The target is an Rrf2 family transcriptional regulator from Streptosporangiaceae: MRLSARTQYALRAAAELAAAPPGPVPAEKIAVAQDIPRRFLDNILLQLRRAGLIHSQRGPDGGYWLARPATEITLADVIVVVEGVSQDSERFPGVAGPLANVWSALREYEHATLTEITLAHIASGSLPPL

The starting design is a 94-residue minibinder: HEEEDEEEFEFLMEIIRSMYEDLKELKRRIQEGEDGDDEAREEALEELEEDLEEFIAYFAEAIANGDFTPGEIEEIREMIEEFREFLEEVEELL

Predicted starting complex, target first:
């Protein structure tokens, strides 16, 4: 399954926030640490803030931080913000019909996995069994 | 998938629009003759040029991945060309 650059940037930014010490994290530090073009990062951070996953504060001591504990934010939560809710409308007519079941099973496994893994797992490097 | 294409298109449109707004503000500051900021103005222009390069690179990869309709591609190309012309205009004011 292909991970778009936009989604990859969002996940890297969220992981950086999850691993940071308490307090606001400047966008420049996220951009440098994760090698994300600043203009793209700023837009992604805005999307995450609008969705309620992060908070921000302006000013010289400002920056970004997670709105909830990293243990409560899943990879699925982050992905939905930047990709939206995926609705599969693929058609498998005739003898291809059983392919719909195969693809549905893959999507369910993907969703279940992304819903189980939290930003805290990423920040600690200690993943649940995959 | 049409919804995924639209989201990527809107993402790029938001980014290039933000670049336009910054370039418009830079032009305003230059034309109003605000003193003491010539080095900062040149640096701001260079950052916008780098932003455009990064935008074009992202766009090229997204095209290769099939993320856009032909109409979306044409619209983004027009925005890039207009932004380039605007950069040249502002550069000549410096």
């Amino acid at each position: 399954m292909r991970l778009s650059a936009r989604t990859q940037y969002a996940l890297r930014a969220a992981a950086e926030l999850a691993a940071a010490p308490p307090g606001p994290v400047p966008a420049e530090k996220i951009a440098v640490a994760q090698d994300i073009p600043r203009r793209f990062l700023d837009n992604i951070l805005l999307q995450l803030r609008r969705a309620g996953l992060i908070h921000s504060q302006r000013g010289p001591d400002g920056g970004y931080w997670l709105a909830r504990p990293a243990t409560e934010i899943t990879l699925a939560d982050v992905i939905v913000v930047v990709e939206g809710v995926s609705q599969d409308s693929e058609r498998f007519p005739g003898v291809a019909g059983p392919l719909a079941n195969v693809w549905s099973a893959l999507r369910e496994y993907e969703h279940a996995t992304l819903t189980e893994i939290t930003l805290a797992h990423i920040a600690s490097g200690s993943l649940p069994p995959l | 998938h049409e919804e995924e294409d639209e989201e990527e298109f809107e993402f790029l449109m938001e980014i290039i629009r933000s670049m336009y707004e910054d370039l418009k503000e830079l032009k305003r500051r230059i034309q109003e003759g605000e003193d003491g900021d010539d080095e900062a103005r040149e640096e701001a222009l260079e950052e916008l040029e780098e932003d455009l390069e990064e935008f074009i690179a992202y766009f090229a990869e997204a095209i290769a991945n099939g993320d856009f309709t032909p109409g979306e591609i044409e619209e983004i190309r027009e925005m890039i060309e207009e932004f380039r012309e605007f950069l040249e205009e502002v550069e000549e004011l410096l």

The site on the target comprises the helical residues A5, R6, Y9, R39, F40, N43, I44, Q47 and V81 to E83, plus R2, P37 and G84 in loops. The binder meets it with its first two helices. Every complex here is a computed model, and every outcome is a prediction, not a measurement. Each round makes two substitutions in the running best, initially the starting design.

Q: Binder E8, in helix 1, forms a salt bridge with target R6, while binder F55, in helix 2, grazes target F40. What do E8A and F55K do?

A: Predicted binding is far weaker, and the starting design stays. The variant cannot be placed reliably on the target, so its contacts are unknown. Alanine cannot form the salt bridge, and lysine may disrupt hydrophobic packing, so either could be responsible.

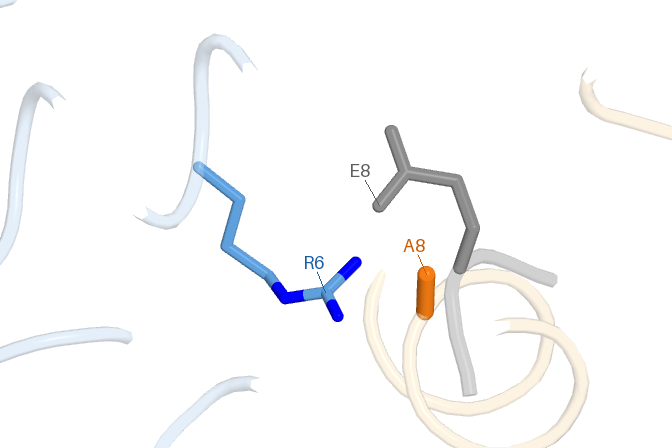
E8A near target R6, with the variant overlaid on the earlier pose, the old side chain gray, the new one orange and the target blue. Throughout, dashed lines are the polar contacts of just the one model drawn; some don't hold up in repeat predictions, and the text doesn't count them.

Q: In helix 1, binder E7 brushes target R6, V82, E83 and G84, and binder E14 hydrogen-bonds to target N43. How do E7R and E14D fare?

A: The pair is expected to help, and this design becomes the running best. Binder R7 lies against target E83 and hydrogen-bonds to its backbone, while the shorter D14 hardly reaches target N43. A positive side chain plausibly suits this acidic neighbor, though the two substitutions are not tested separately.

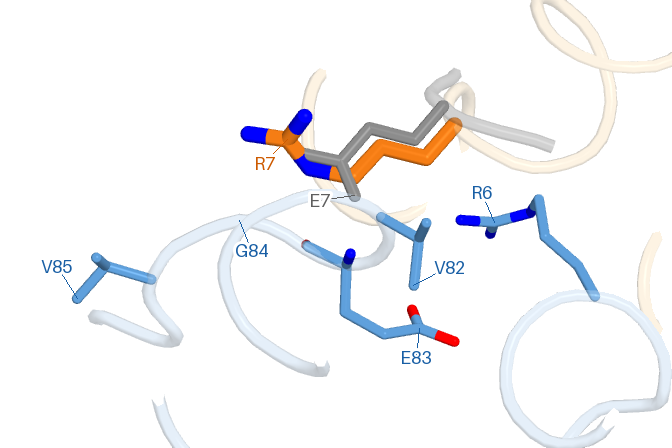
E7R beside target R6, V82, E83, G84 and V85.

Q: Binder Y58, in helix 2, nestles against target A5, Y9 and F40 and hydrogen-bonds to the backbone of target R6. Farther along, binder N65 skims target R2. What follows from Y58K and N65Y?

A: The variant underperforms in silico and is dropped. The lysine hydrogen-bonds to target Y9 and contacts P37 and F40, and the new tyrosine rests on target R2. These contacts may not repay the loss of the ring and backbone hydrogen bond at position 58.

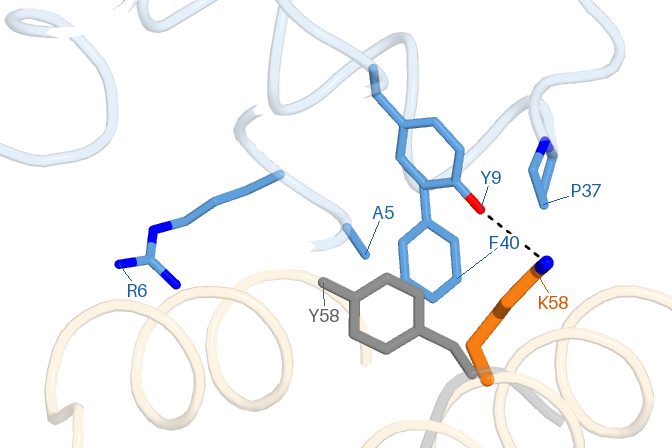
Y58K among target A5, R6, Y9, P37 and F40.

Q: E8D shortens the acid paired with target R6, and F55M replaces the ring at the edge of target F40. What is the effect?

A: This is expected to be a much weaker binder, and it is not kept. Binder D8 retains the salt bridge and M55 presses on target F40, but binder Y58 loses its hydrogen bond to the target R6 backbone. Side-chain length or shape may matter for holding neighboring contacts in place.

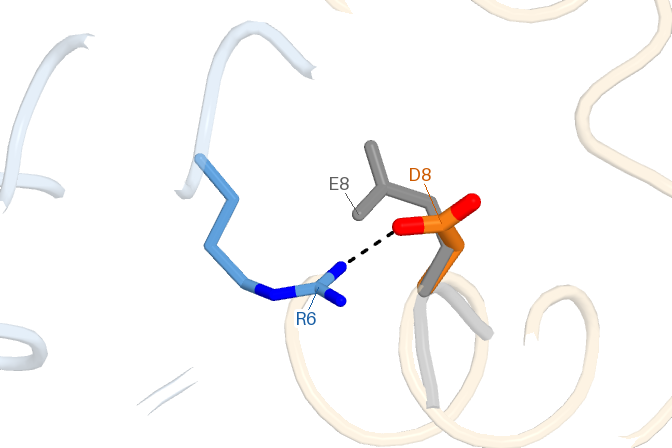
E8D beside target R6.

Q: Binder R7 contacts target E83 and bonds to its backbone, while binder F55 lightly touches target F40. What about R7H with F55M?

A: The combination is computed to be unfavorable, so R7 and F55 remain. Both new residues keep the old contacts, and binder N65 settles against target R2, so the contacts do not explain the decline. Histidine's mostly neutral state or the missing phenyl ring could contribute.

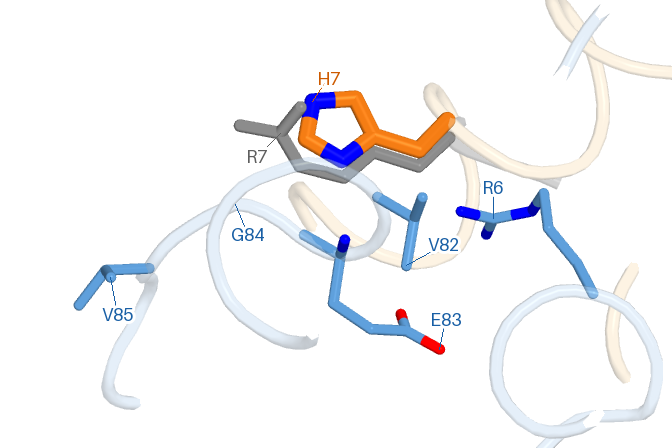
R7H beside target R6, V82, E83, G84 and V85.

Q: Binder E54, in helix 2, leans on target P37, and binder Y58 engages target A5, R6, Y9 and F40. How does the design respond to E54M and Y58M?

A: Predicted binding is weaker, and neither is retained. Binder M54 covers target P37 and F40, M58 contacts the tyrosine's former partners, and binder E61 gains a hydrogen bond to the target A5 backbone. However, methionine cannot supply the tyrosine's hydrogen bond, and binder L12 leaves target F40. Hydrophobic contact alone seems insufficient here.

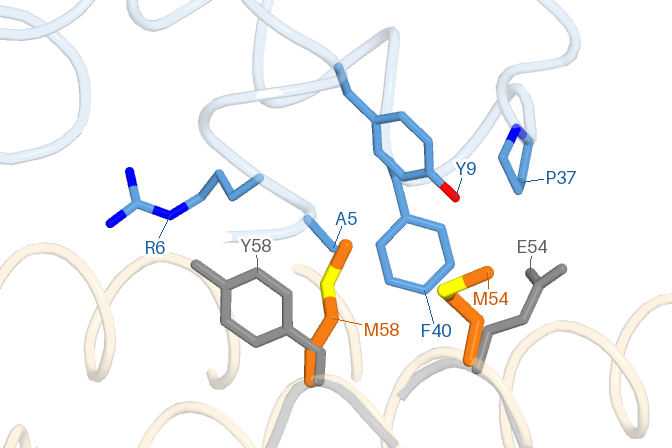
Y58M and E54M near target A5, R6, Y9, P37 and F40, with the old binder overlaid on the new pose.

Q: Target R39 receives a hydrogen bond from binder S18 and a salt bridge from binder D22, both in helix 1. What happens with S18Q and D22Q?

A: They are expected to hurt and are set aside. Both glutamines hydrogen-bond to target R39, but the charge pairing at position 22 is gone, and binder I15 loses contact with target N43. A neutral amide is probably a poorer partner for this arginine than a carboxylate.

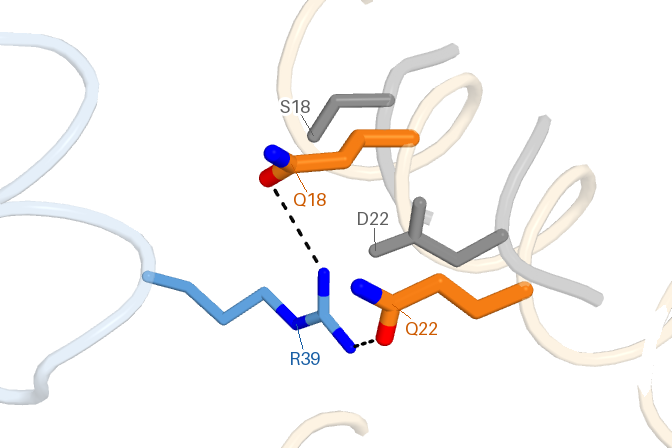
D22Q and S18Q around target R39.

Q: In the binder's loops, H1 has no lasting target contact and D67 forms a salt bridge with target R2. Where do H1S and D67E lead?

A: Predicted binding is about the same, and the running best stands. Binder S1 grazes target D88, while E67 holds no consistent contact. The lost salt bridge may be worth little, as is common for exposed, mobile charge pairs.

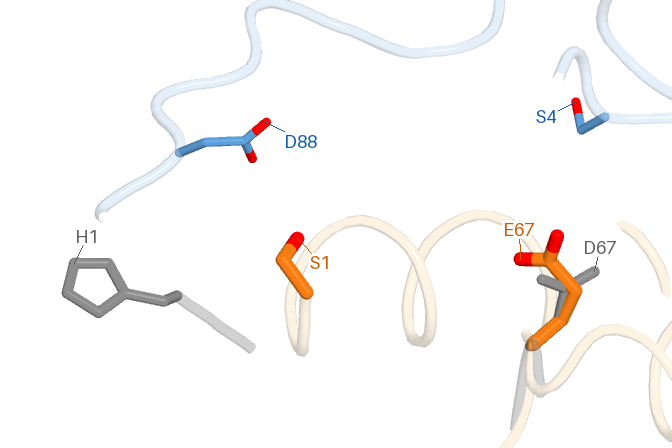
H1S and D67E with target S4 and D88, the old binder overlaid on the new pose.

Q: In helix 2, binder L48 just reaches target R39, and binder E54 rests on target P37. What comes of L48I and E54D?

A: The variant performs comparably in silico and is not adopted. Both contacts persist, suggesting that these positions tolerate modest changes in shape.

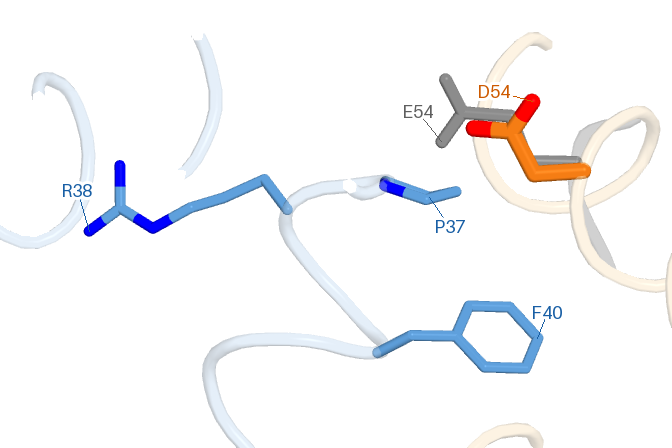
E54D near target P37, R38 and F40.

Q: Binder D14 skims target N43, and binder E54 sits against target P37. What if D14N and E54H replace both acids?

A: Little change in binding is expected, so the running best is unaltered. The new residues make the same contacts, and binder N65 moves against target R2. Neither acid had a salt bridge to the target, which may be why their charges appear dispensable.

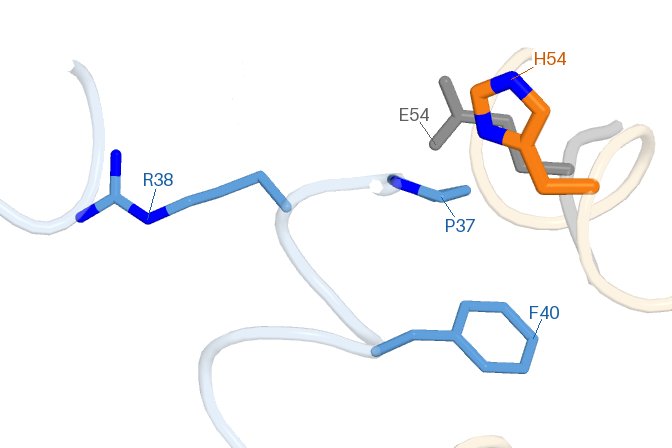
E54H near target P37, R38 and F40.

Q: Binder I15, in helix 1, fits against target R39, F40 and N43, while binder N65 brushes target R2. How do I15F and N65K compare?

A: They give what is expected to be a weaker binder and are discarded. Binder F15 keeps those neighbors and adds a backbone hydrogen bond to target N43, while K65 grazes target S4. Elsewhere, binder E3 meets target G84, and binder R7 loses target E83, which now has the like-charged binder E4 against it. The larger ring may shift helix 1.

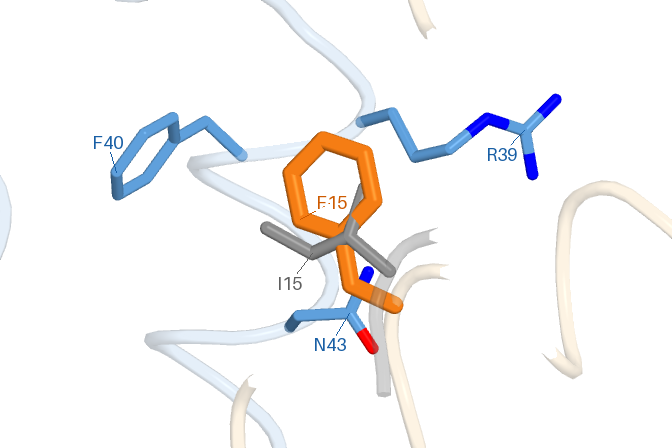
I15F among target R39, F40 and N43.

Q: Binder E8 pairs with target R6, and binder Y58 spans target A5, R6, Y9 and F40. What results from E8F with Y58K?

A: The pair is computed to be strongly unfavorable and goes no further. Binder F8 lies on target R6 without a salt bridge, K58 bonds to target Y9 and touches F40, and binder R7 gains a backbone hydrogen bond to target R6. The decline exceeds that of the earlier Y58K round, which hints at a cost for losing the acid, although the designs also differ at position 65.

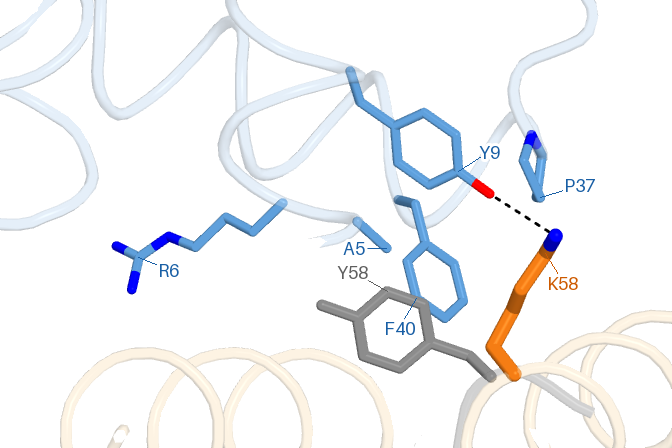
Y58K with target A5, R6, Y9, P37 and F40.

Q: Y58R replaces that same tyrosine, and N65E puts an acid where asparagine lightly touches target R2. Which way does this go?

A: Predicted binding weakens, and the running best holds. Binder E65 gains packing and a salt bridge with target R2, but R58 keeps only the contact with target F40. A peripheral charge pair apparently cannot make up for the tyrosine's fit.

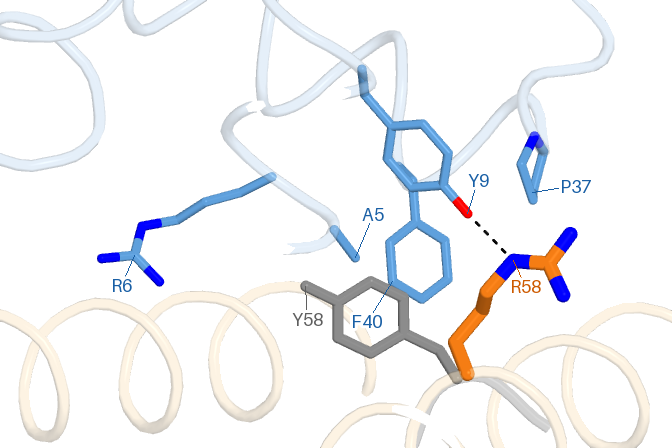
Y58R among target A5, R6, Y9, P37 and F40.

Q: Binder E4, in the opening loop, contacts target S86 and sits near the like-charged target D88. Binder L48 grazes target R39. What do E4T and L48F bring?

A: This design outperforms the running best in silico and takes its place. Binder T4 has no persistent target contact, and F48 still only skims target R39. Binder D5 gains a salt bridge with target R6, though it also nears the acidic target E83, and binder S18 loses its bond to target R39. Less repulsion at position 4 and the new bridge may explain the gain, but neither substitution can be credited alone.

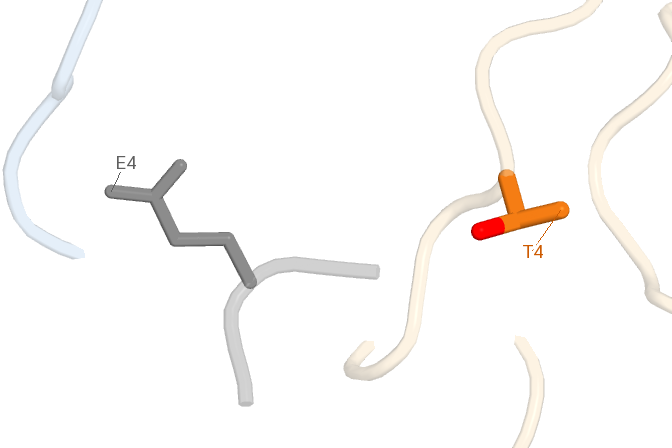
E4T, with the old binder overlaid on the new pose and no target residue near enough to draw.

Q: Binder M19, in helix 1, lies along target R39, and binder F55 brushes target F40. How do M19Q and F55M turn out?

A: They are expected to hurt considerably and are left behind. Binder Q19 keeps the contact and adds a hydrogen bond to target R39, while M55 remains marginal and binder D5 loses its bridge to target R6. These changes hardly account for so large a drop; poorer hydrophobic packing between the binder's helices is one possibility.

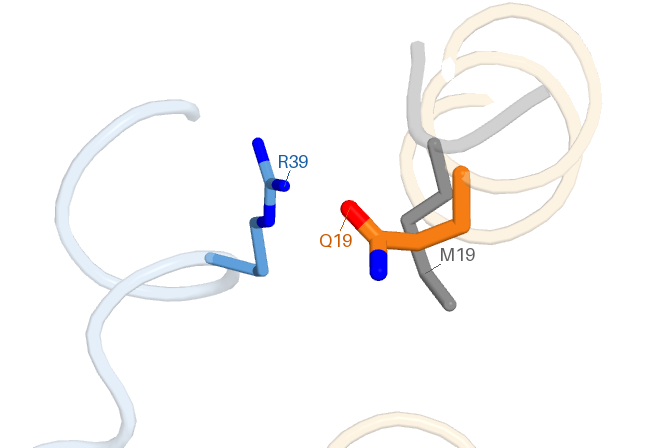
M19Q beside target R39.

Q: Binder E8 now both rests against target R6 and forms a salt bridge with it, while binder F55 still grazes target F40. What about E8K and F55Y?

A: Predicted binding is much weaker, so both are rejected. Binder K8 scarcely reaches target R6, and Y55 stays at the fringe of target F40. Binder D5 also loses its salt bridge, and R7 moves its hydrogen bond from the backbone of target E83 to that of V81. Repulsion between the lysine and target R6 is a likely contributor.

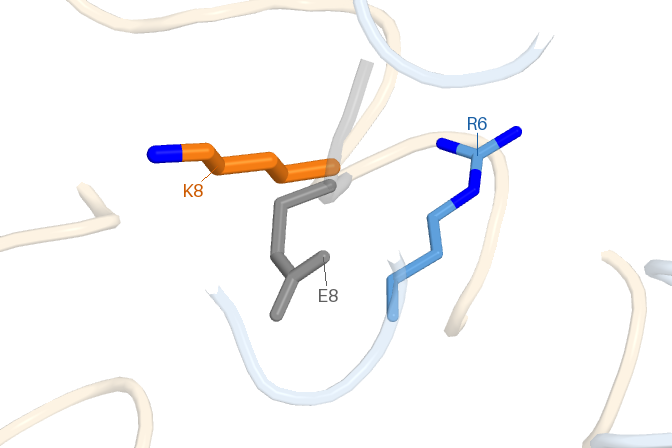
E8K beside target R6.

Q: Binder A40, in helix 2, makes no regular target contact, and binder E54 leans on target P37. What is the effect of A40D and E54Q?

A: The pair is computed to be roughly neutral and is not carried forward. Binder D40 stays off the interface and Q54 keeps the contact with target P37, which again seems not to need a charge.

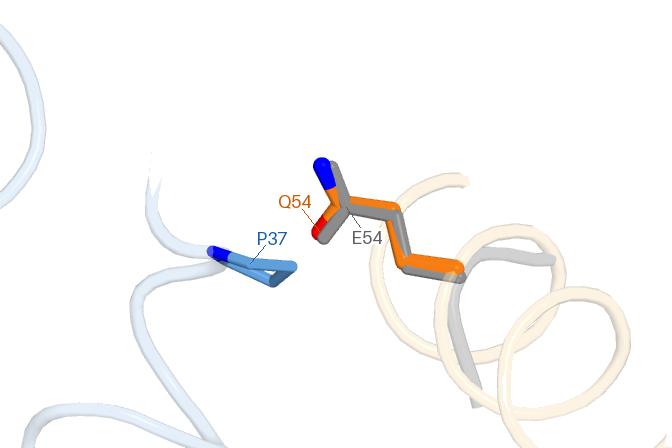
E54Q beside target P37.

Q: Binder F11, in helix 1, sits among target R6, F40, N43 and I44, near the salt bridge from binder E8 to target R6. What happens with E8W and F11D?

A: The variant underperforms severely in silico and is dropped. No dependable bound arrangement emerges, so there are no new contacts to read. Placing an acid against a largely hydrophobic patch while removing the neighboring salt bridge probably undermines the fit.

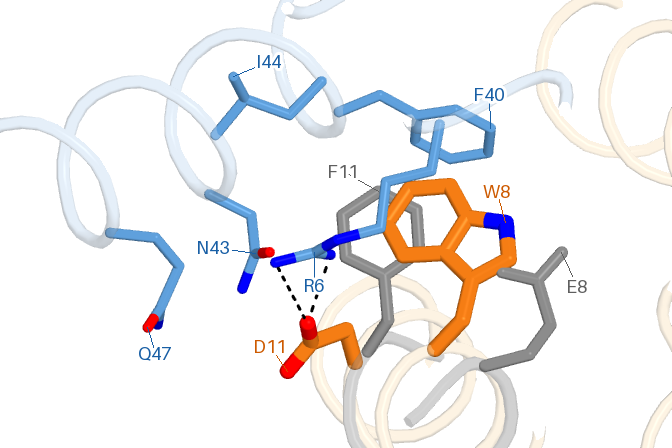
F11D and E8W with target R6, F40, N43, I44 and Q47.

The best design overall comes from round 14, carries E4T, E7R, E14D and L48F, and is predicted to bind more strongly than the start, with a confidently modelled interface: HEETDEREFEFLMDIIRSMYEDLKELKRRIQEGEDGDDEAREEALEEFEEDLEEFIAYFAEAIANGDFTPGEIEEIREMIEEFREFLEEVEELL

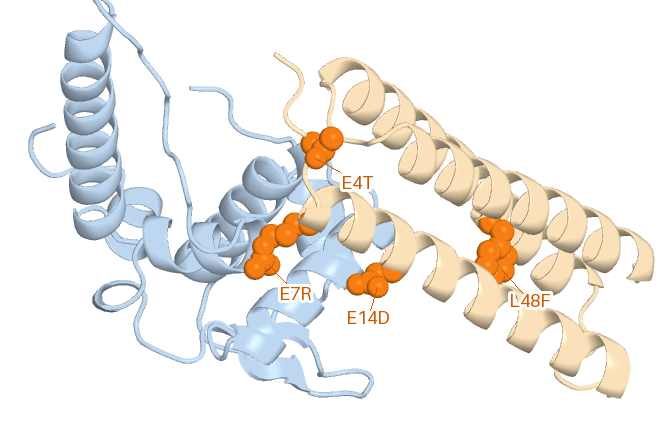
The final complex, with the target pale blue, the binder pale orange and side chains that differ from the start as orange spheres.

Because substitutions come in pairs, preferences at single positions are inferences. The predictions favor acids facing the target's arginines: binder E8, supported by D5, at target R6, and binder D22 and the untested D51 at target R39. Between them, they favor a hydrophobic surface of binder F11, L12, I15 and M19 over target F40 and its neighbors. At binder position 58, tyrosine supplies both an aromatic ring and a hydrogen bond to the target backbone. Near the acidic target E83 and D88, the favored design has arginine at position 7 and a neutral residue at position 4.

Binder position 54 accepts several polar side chains, and salt bridges to target R2 appear to add little. The predictions disfavor every design that replaces binder E8, even with aspartate, or replaces Y58 or F55, despite the latter's slight target contact. They also argue against an acid at position 11, extra bulk at 15, a polar residue at 19 and loss of the charge at 22.